# Shaping a nanobody against a small bacterial zinc finger protein

A surface that mixes greasy side chains with charged ones asks two things of a binder: cover the first kind closely, and give the second partners that make up for the water they lose. The target here, the bacterial Small CPxCG-related zinc finger protein, poses that problem across helices, loops and strands. The binder is a 124-residue nanobody. Nothing here is measured: all structures and outcomes are computed.

Target sequence: MNRIDRAFDTRPDLEREWLQDNTWCDACGEADLGMTSPYEYEQDGRIYVEGQCRRCGRQVRSEVKVENAG

Starting nanobody: QVQLQESGGGLVQAGGSLRLSCAASGRSISEYTMGWFRQAPGKEREFVATVNPLTGLIVYADFVKGRFTLSRDNAKNMVYLQMNSLKPEDTAVYYCGARELPPYPGGPPGPWYWGQGTQVTVSS

Modelled complex:
């Protein structure tokens, strides 16, 4: 077992909206089509948000980090 | 309005590292989603990474697999992409991009502004 569920719905609204909107869909070849049904988890020390492309329904996944330097 | 100029590309052996820089002028990078995209010959432009200017959240494309790090220096109006463990398939022109956040939640996204690009070539 190497996935740890994270509570996407506890993120502030601004973060949830941006994470759902700022996507890349390989099948469509286009940025920012967005995703539906976002699911957040940690795997191998990295945090992912994945869902379905709003245009084509194929899986889209982003690795999410917080910038350390400001 | 915002102008972007990339630099730091070059020829590097597989397994090597490069640091790309993006110098912004005209407007502060703190007003934009800043990001990196890339385009190989004969292929469509591909997302690499973006950062939210308000929250500092960064999203990376799945192919990055922890090898690249986006960072900003707001005081110098610079964005960087540190690229480690480079592979021949990373060969592309890398573009810095900027896009305004929507003016209100759920509002329409603005256009991307692009730099001229910097060539990265990874030989085996």
């Amino acid at each position: 077992m190497n996935r740890i569920d994270r509570a996407f719905d506890t993120r502030p609204d601004l973060e949830r909206e941006w994470l759902q909107d700022n996507t890349w869909c390989d099948a469509c070849g286009e940025a920012d089509l967005g995703m539906t049904s976002p699911y957040e988890y940690e795997q191998d020390g990295r945090i992912y948000v994945e869902g379905q492309c709003r245009r084509c329904g194929r899986q889209v996944r982003s690795e999410v980090k917080v910038e350390n330097a400001g | 309005q915002v102008q972007l100029q990339e630099s730091g590309g070059g020829l590097v052996q597989a397994g090597g590292s490069l640091r790309l820089s993006c110098a912004a002028s005209g407007r502060s990078i703190s007003e934009y989603t800043m990001g990196w995209f890339r385009q190989a010959p004969g292929k469509e432009r591909e997302f690499v990474a973006t950062v939210n200017p308000l929250t500092g959240l960064i999203v990376y494309a799945d192919f990055v697999k922890g090898r690249f790090t986006l960072s900003r220096d707001n005081a110098k109006n610079m964005v960087y992409l540190q690229m480690n463990s480079l592979k021949p398939e990373d060969t592309a022109v890398y573009y810095c991009g900027a896009r305004e956040l929507p003016p209100y939640p759920g509002g329409p996204p603005g256009p991307w502004y692009w730099g001229q690009g910097t060539q990265v070539t990874v030989s085996s």

Numbering runs sequentially along each chain, rather than by an antibody scheme. Every substitution is in the binder, and each trial is built on and compared with the best design so far, called the template.

## Trial 1: p.Pro109Arg

Binder Pro109, in the CDR3 loop, has no steady contact with the target. Grafting p.Pro109Arg onto the template improves its predicted grip. Arginine lies against target Asp21 and Asp32 and hydrogen-bonds to the Asp32 backbone. A long, positive side chain probably suits this acidic patch, outweighing lost contact with target Leu14. This design becomes the template.

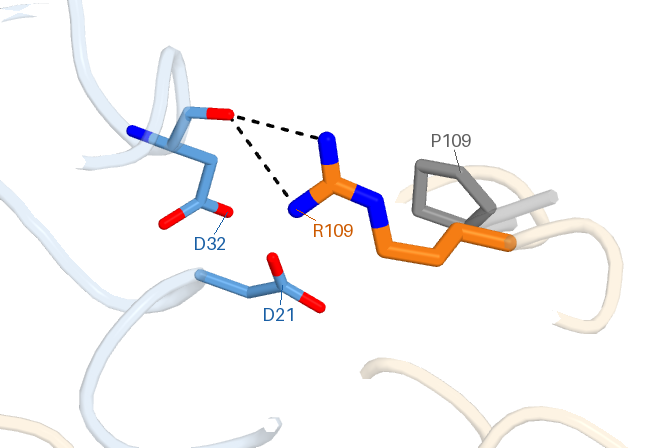
The p.Pro109Arg site with target Asp21 and Asp32, showing the old side chain in gray, the new in orange and target residues in blue. The close-ups each come from a single predicted structure, whose polar contacts are dashed; some don't hold up in repeat predictions, and the text doesn't count them.

## Trial 2: p.Asn52Ser, p.Arg99Lys, p.Pro102Arg

In CDR2, Asn52 rests on target Trp18; in CDR3, Arg99 forms a salt bridge with target Asp32 and Pro102 has no steady partner. Computationally, the binder carrying all three substitutions binds favorably compared with the template. Ser52 keeps the packing, Lys99 keeps the bridge and hydrogen-bonds to target Asn22, and Arg102 pairs with target Asp21. That extra charge pair may help, though no substitution is isolated. All three carry forward.

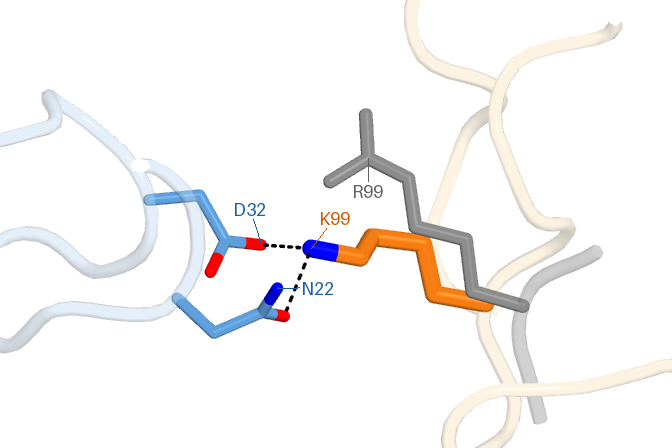
The p.Arg99Lys site with target Asn22 and Asp32.

## Trial 3: p.Ser52Gly, p.Gly56Tyr, p.Arg102Asn

Ser52 contacts target Trp18, CDR2's Gly56 shares a backbone hydrogen bond with target Glu67, and Arg102 bridges to target Asp21. Together, these substitutions produce looser predicted binding. Tyr56 keeps the backbone bond, but Gly52 and Asn102 only graze their partners. Less packing and a missing salt bridge are plausible causes. The template stays.

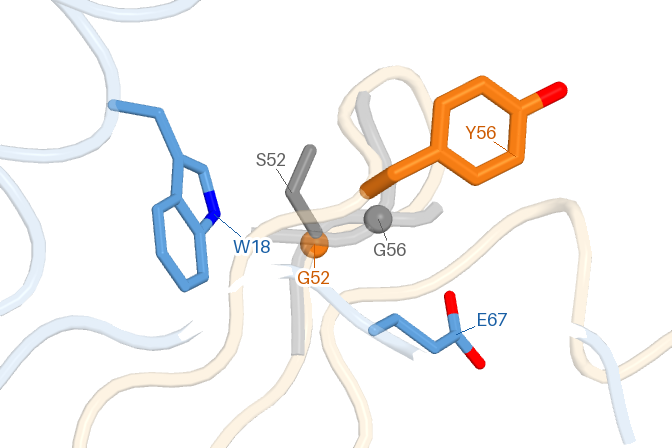
The p.Gly56Tyr and p.Ser52Gly sites with target Trp18 and Glu67.

## Trial 4: p.Gly56Gln, p.Val59Pro, p.Arg102Glu

Gly56 bonds to the target Glu67 backbone, CDR2's Val59 touches target Trp18 and Ser62, and Arg102 pairs with target Asp21. The predicted effect on binding is unfavorable. Gln56 retains its bond, Pro59 loses Ser62, and Glu102 finds no steady partner. Placing an acid near aspartate probably contributes. None is kept.

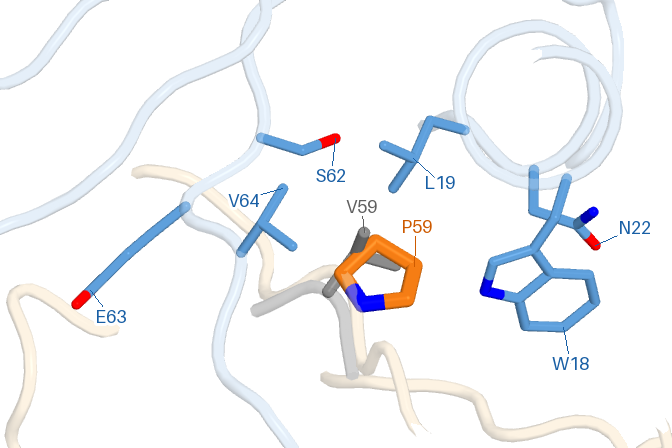
The p.Val59Pro site with target Trp18, Ser62 and neighbors.

## Trial 5: p.Leu57Ile, p.Ile58Asn, p.Pro105Thr

In CDR2, Leu57 sits against target Glu15 and Leu19, while Ile58 bonds to the target Lys65 backbone and touches target Glu67. CDR3's Pro105 brushes target Glu17. Grafting in these substitutions greatly loosens the modelled grip. Asn58 keeps its contacts, but Ile57 loses Leu19, Thr105 disengages, and binder Gly106 and Arg109 each lose a hydrogen bond. Leucine's shape may matter as much as its greasiness. The template stands.

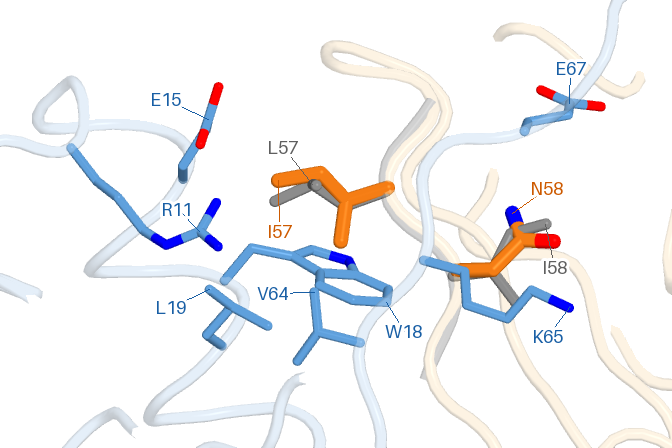
The p.Leu57Ile and p.Ile58Asn sites with target Glu15, Leu19, Lys65 and Glu67.

## Trial 6: p.Val51Ile, p.Leu57Tyr, p.Trp112His

CDR2's Val51 touches target Glu67, Leu57 contacts target Glu15 and Leu19, and CDR3's Trp112 hydrogen-bonds to target Asp32. Computationally, this binder compares very unfavorably with the template. Ile51 still meets Glu67, and Tyr57 trades Leu19 for contacts including hydrogen bonds to target Arg11 and Glu15. His112 loses Asp32, and the Arg102 salt bridge disappears. The gains apparently cannot cover these losses, and the set is dropped.

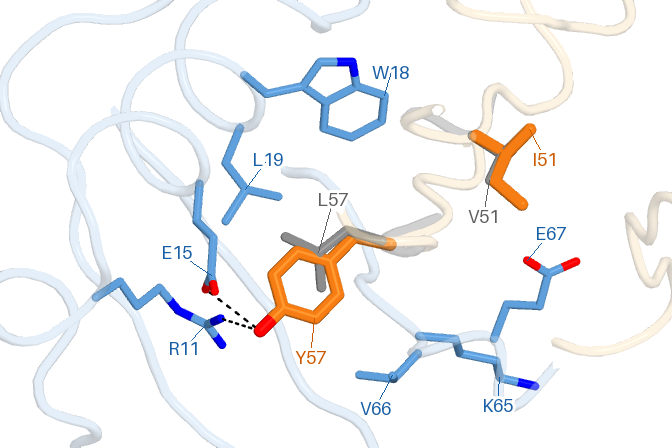
The p.Leu57Tyr and p.Val51Ile sites with target Arg11, Glu15, Leu19 and Glu67.

## Trial 7: p.Thr50Asn, p.Lys99Asn, p.Gly110Pro

CDR2's Thr50 lies on target Trp18, Lys99 engages target Asn22 and Asp32, and CDR3's Gly110 has no steady contact. The combination produces tighter predicted binding. Asn50 stays on Trp18, Asn99 gives up the salt bridge, and Pro110 remains unengaged. Meanwhile binder Arg102 gains hydrogen bonds to the backbones of target Asp21 and Asp32. Perhaps a shorter residue at 99 makes room, or proline stiffens the loop. This design becomes the template.

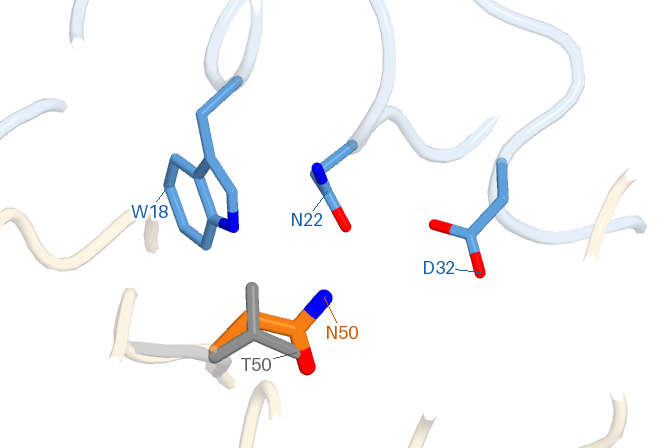
The p.Thr50Asn site with target Trp18, Asn22 and Asp32.

## Trial 8: p.Val51Ile, p.Val59Phe, p.Gly106Asn

Val51 grazes target Trp18 and Glu67, Val59 contacts target Trp18 and Ser62, and CDR3's Gly106 makes a backbone hydrogen bond to target Asp21. The predicted effect is strongly unfavorable. Ile51 settles on Glu67 and Phe59 extends to target Asn22, Thr23 and Val64, but Asn106 loses contact and Arg102 loses its bond to the Asp21 backbone. Extra bulk may unsettle the fit. Nothing carries forward.

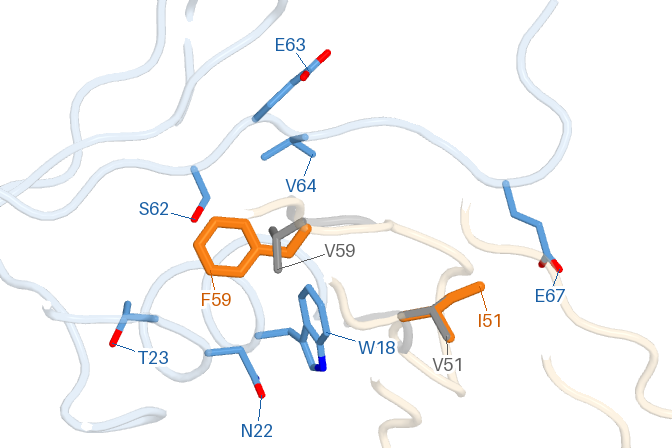
The p.Val59Phe and p.Val51Ile sites with target Trp18, Asn22, Thr23, Val64 and Glu67.

## Trial 9: p.Gly56Ile, p.Leu57Phe, p.Leu101Ile

Gly56 bonds to the target Glu67 backbone, Leu57 meets target Glu15 and Leu19, and CDR3's Leu101 skims target Trp18. Adding these substitutions sharply weakens the predicted grip. Ile56 swaps the backbone bond for packing, Phe57 touches more residues but loses Leu19, and Ile101 disengages. Contact with target Leu14 also goes, suggesting that the larger side chains displace CDR2. The template stays.

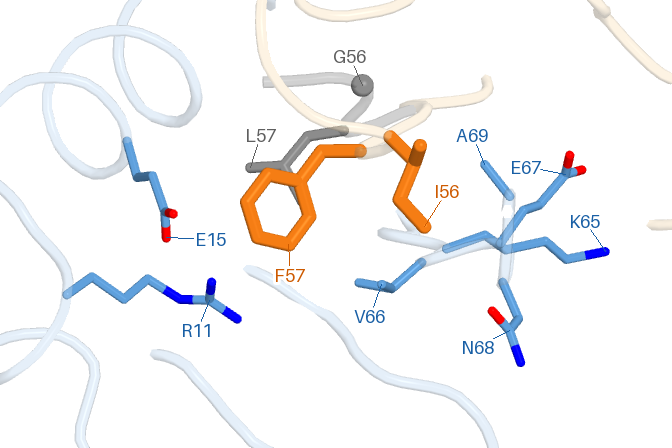
The p.Leu57Phe and p.Gly56Ile sites with target Arg11, Glu15, Val66, Glu67 and Ala69.

## Trial 10: p.Asn99Tyr

Asn99 makes only glancing contact with target Asp32. Computationally, the binder carrying p.Asn99Tyr binds unfavorably compared with the template. Tyrosine packs against Asp32 with no other contact changing, so contacts do not explain the result. One possibility is that the ring shields the carboxylate from water without compensation. Asn99 is retained.

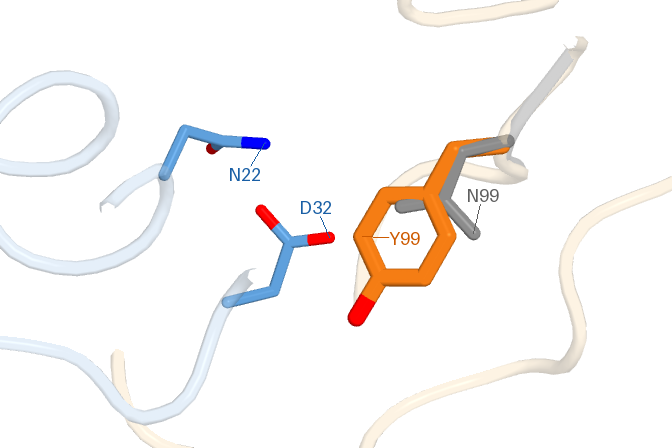
The p.Asn99Tyr site with target Asn22 and Asp32.

## Trial 11: p.Ile58Asn, p.Pro105Tyr, p.Arg109Phe

Ile58 engages target Lys65 and Glu67, and Pro105 rests on target Glu17. Arg109 now bridges to target Glu30, bonds to the target Ala31 backbone and lies along target Asp32 and Leu33. These substitutions produce much looser predicted binding. Asn58 loses Glu67, while Tyr105 gains a hydrogen bond to target Arg54. Phe109 preserves the packing but neither polar link, a likely cost. The set is discarded.

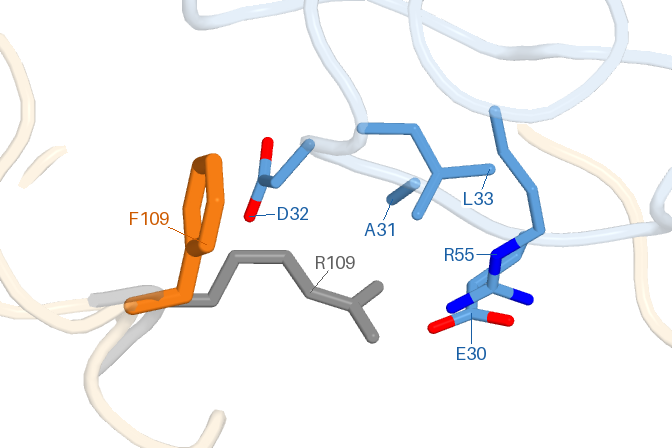
The p.Arg109Phe site with target Glu30, Ala31, Asp32, Leu33 and Arg55.

## Trial 12: p.Val51His, p.Ser52Val, p.Thr55Asn

Within CDR2, Val51 brushes target Trp18 and Glu67, Ser52 sits on Trp18, and Thr55 touches target Leu14 and Glu15. The computed effect on binding is strongly unfavorable. Val52 stays on Trp18, and His51 and Asn55 hydrogen-bond to Glu67 and Glu15, respectively. However, binder Thr33 loses its bond to Trp18, and framework Phe37 leaves target Trp24 and Ala31. The new bonds may come at the price of a shifted fit. None is kept.

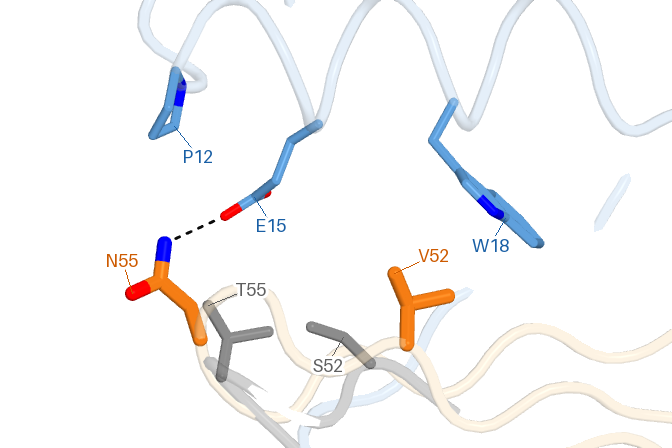
The p.Thr55Asn and p.Ser52Val sites with target Pro12, Glu15 and Trp18, the old binder overlaid on the new pose.

## Trial 13: p.Thr33Phe, p.Leu57Asn, p.Pro105Arg

CDR1's Thr33 hydrogen-bonds to target Trp18, Leu57 contacts target Glu15 and Leu19, and Pro105 touches target Glu17. Grafting in this trio greatly loosens the predicted grip. Phe33 can only pack, Asn57 bonds to Glu15 but loses Leu19, and Arg105 pairs with target Asp13. Binder Phe37 and Phe47 both leave target Trp24, probably giving up more than the new salt bridge returns. The template holds.

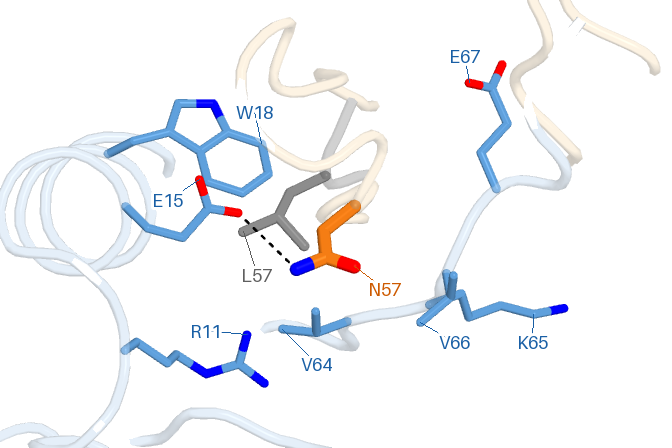
The p.Leu57Asn site with target Glu15, Trp18 and neighbors.

## Trial 14: p.Thr33Ser, p.Leu57Tyr, p.Asn99Arg

Thr33 both touches and bonds to target Trp18, Leu57 meets target Glu15 and Leu19, and Asn99 skims target Asp32. Computationally, this binder fares far worse than the template. Ser33 keeps only the hydrogen bond, and Tyr57 again loses Leu19. Arg99 bridges to Asp32, but Arg102 loses its bond to the target Asp21 backbone, so the arginines may compete for space. Nothing is adopted.

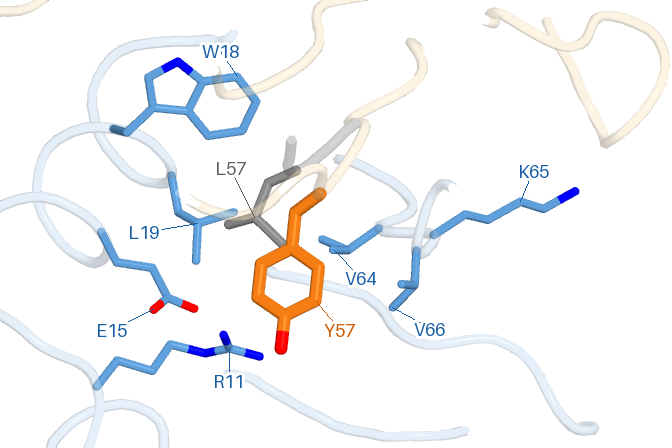
The p.Leu57Tyr site with target Arg11, Glu15, Leu19, Val64 and Val66.

## Trial 15: p.Thr33Ser, p.Gly56Trp, p.Arg109Lys

Thr33 holds target Trp18, Gly56 bonds to the target Glu67 backbone, and Arg109 spans target Glu30 through Leu33. The substitutions produce looser predicted binding. Ser33 loses the hydrogen bond, Trp56 keeps its bond and adds packing, and Lys109 touches only Asp32. Positive charge alone may not replace arginine's broad, hydrogen-bonding tip. The template stays.

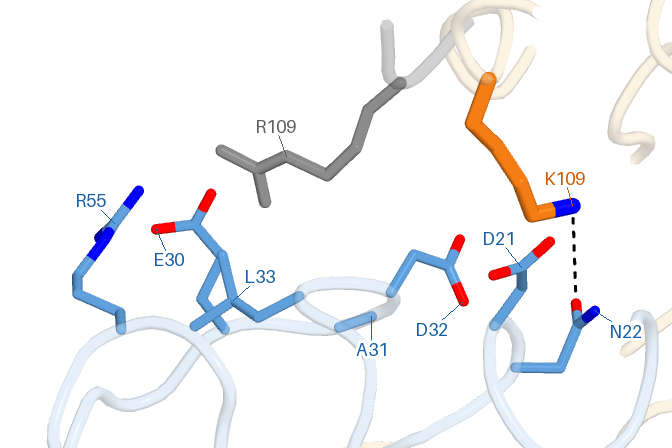
The p.Arg109Lys site with target Glu30, Ala31, Asp32 and Leu33.

## Trial 16: p.Ser52Asp, p.Val59Tyr, p.Arg109Tyr

Ser52 touches target Trp18, Val59 contacts Trp18 and target Ser62, and Arg109 engages the target's Glu30 loop. The predicted effect is strongly unfavorable. The complex has no reliable modelled arrangement, so contacts cannot explain it. Adding an acid and removing a base could plausibly hurt on this acidic surface. The set is dropped.

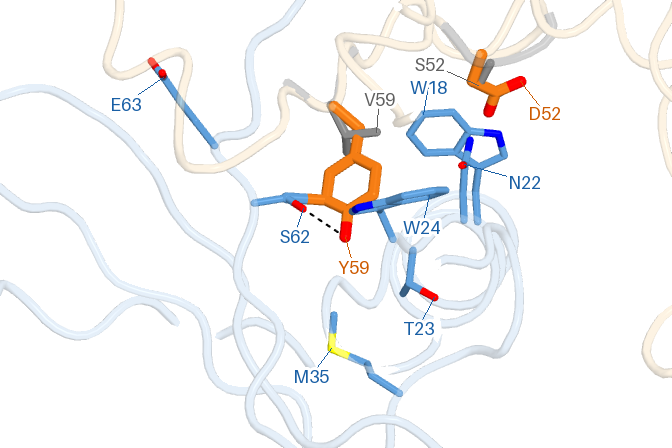
The p.Val59Tyr and p.Ser52Asp sites with target Trp18, Ser62 and neighbors.

## Trial 17: p.Ser52Pro, p.Leu54Phe, p.Asn99Thr

Ser52 rests on target Trp18, CDR2's Leu54 meets target Leu14, and Asn99 grazes target Asp32. Introducing these substitutions sharply weakens the modelled grip. Pro52 and Phe54 both contact Trp18, Phe54 keeps Leu14, and Thr99 disengages. Binder Thr33 loses Trp18 entirely, perhaps crowded out. The template is unchanged.

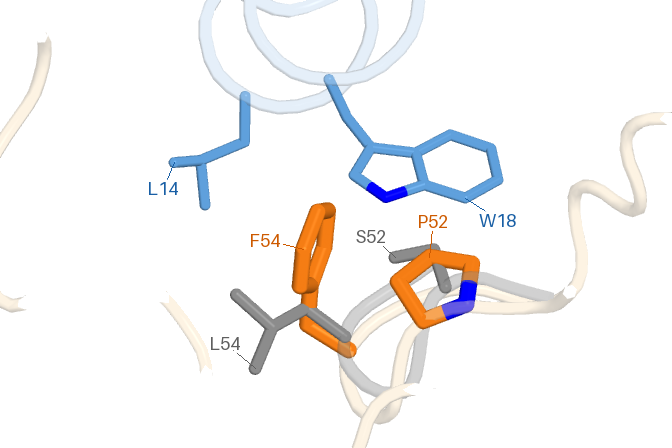
The p.Leu54Phe and p.Ser52Pro sites with target Leu14 and Trp18.

## The resulting nanobody

The best design is the one from trial 7, carrying p.Thr50Asn, p.Asn52Ser, p.Arg99Asn, p.Pro102Arg, p.Pro109Arg and p.Gly110Pro. It is predicted to bind far better than the starting nanobody, with a confidently modelled interface.

Final sequence: QVQLQESGGGLVQAGGSLRLSCAASGRSISEYTMGWFRQAPGKEREFVANVSPLTGLIVYADFVKGRFTLSRDNAKNMVYLQMNSLKPEDTAVYYCGANELRPYPGGPRPPWYWGQGTQVTVSS

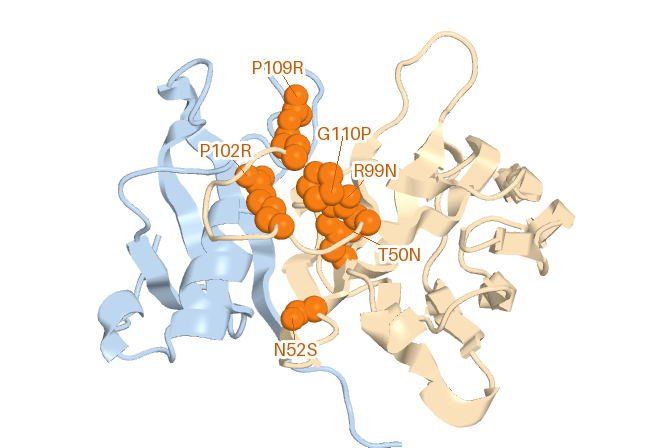
The whole final complex, with the target pale blue, the binder pale orange and side chains that differ from the start as orange spheres.

## What this target wants from a binder

The predictions favor arginines at binder positions 102 and 109, where they pair with target Asp21 and Glu30 and hydrogen-bond to nearby backbone. Binder Gly106 and Trp112 add hydrogen bonds in the same acidic region. Position 99 needs no salt bridge in this setting, and asparagine is preferred to tyrosine.

Around target Trp18, the models favor compact binder residues: Thr33, Asn50, Ser52 and Val59. Binder Leu54 and Thr55 cover target Leu14, while Leu57 reaches target Leu19, a contact that every replacement loses. Binder Gly56, Ile58 and Tyr60 pair backbone to backbone with target Glu67, Lys65 and Glu63. From the framework, Phe37 and Phe47 cover target Trp24, and Asp62 and Arg72 form salt bridges with target Arg61 and Glu67.

The predictions argue against removing either CDR3 arginine, adding acids near the target's acidic residues, or putting bulky rings into CDR2. Most substitutions come in groups, so these position-by-position preferences are inferences. The recurring pattern is that new contacts seldom pay when they disturb the existing fit.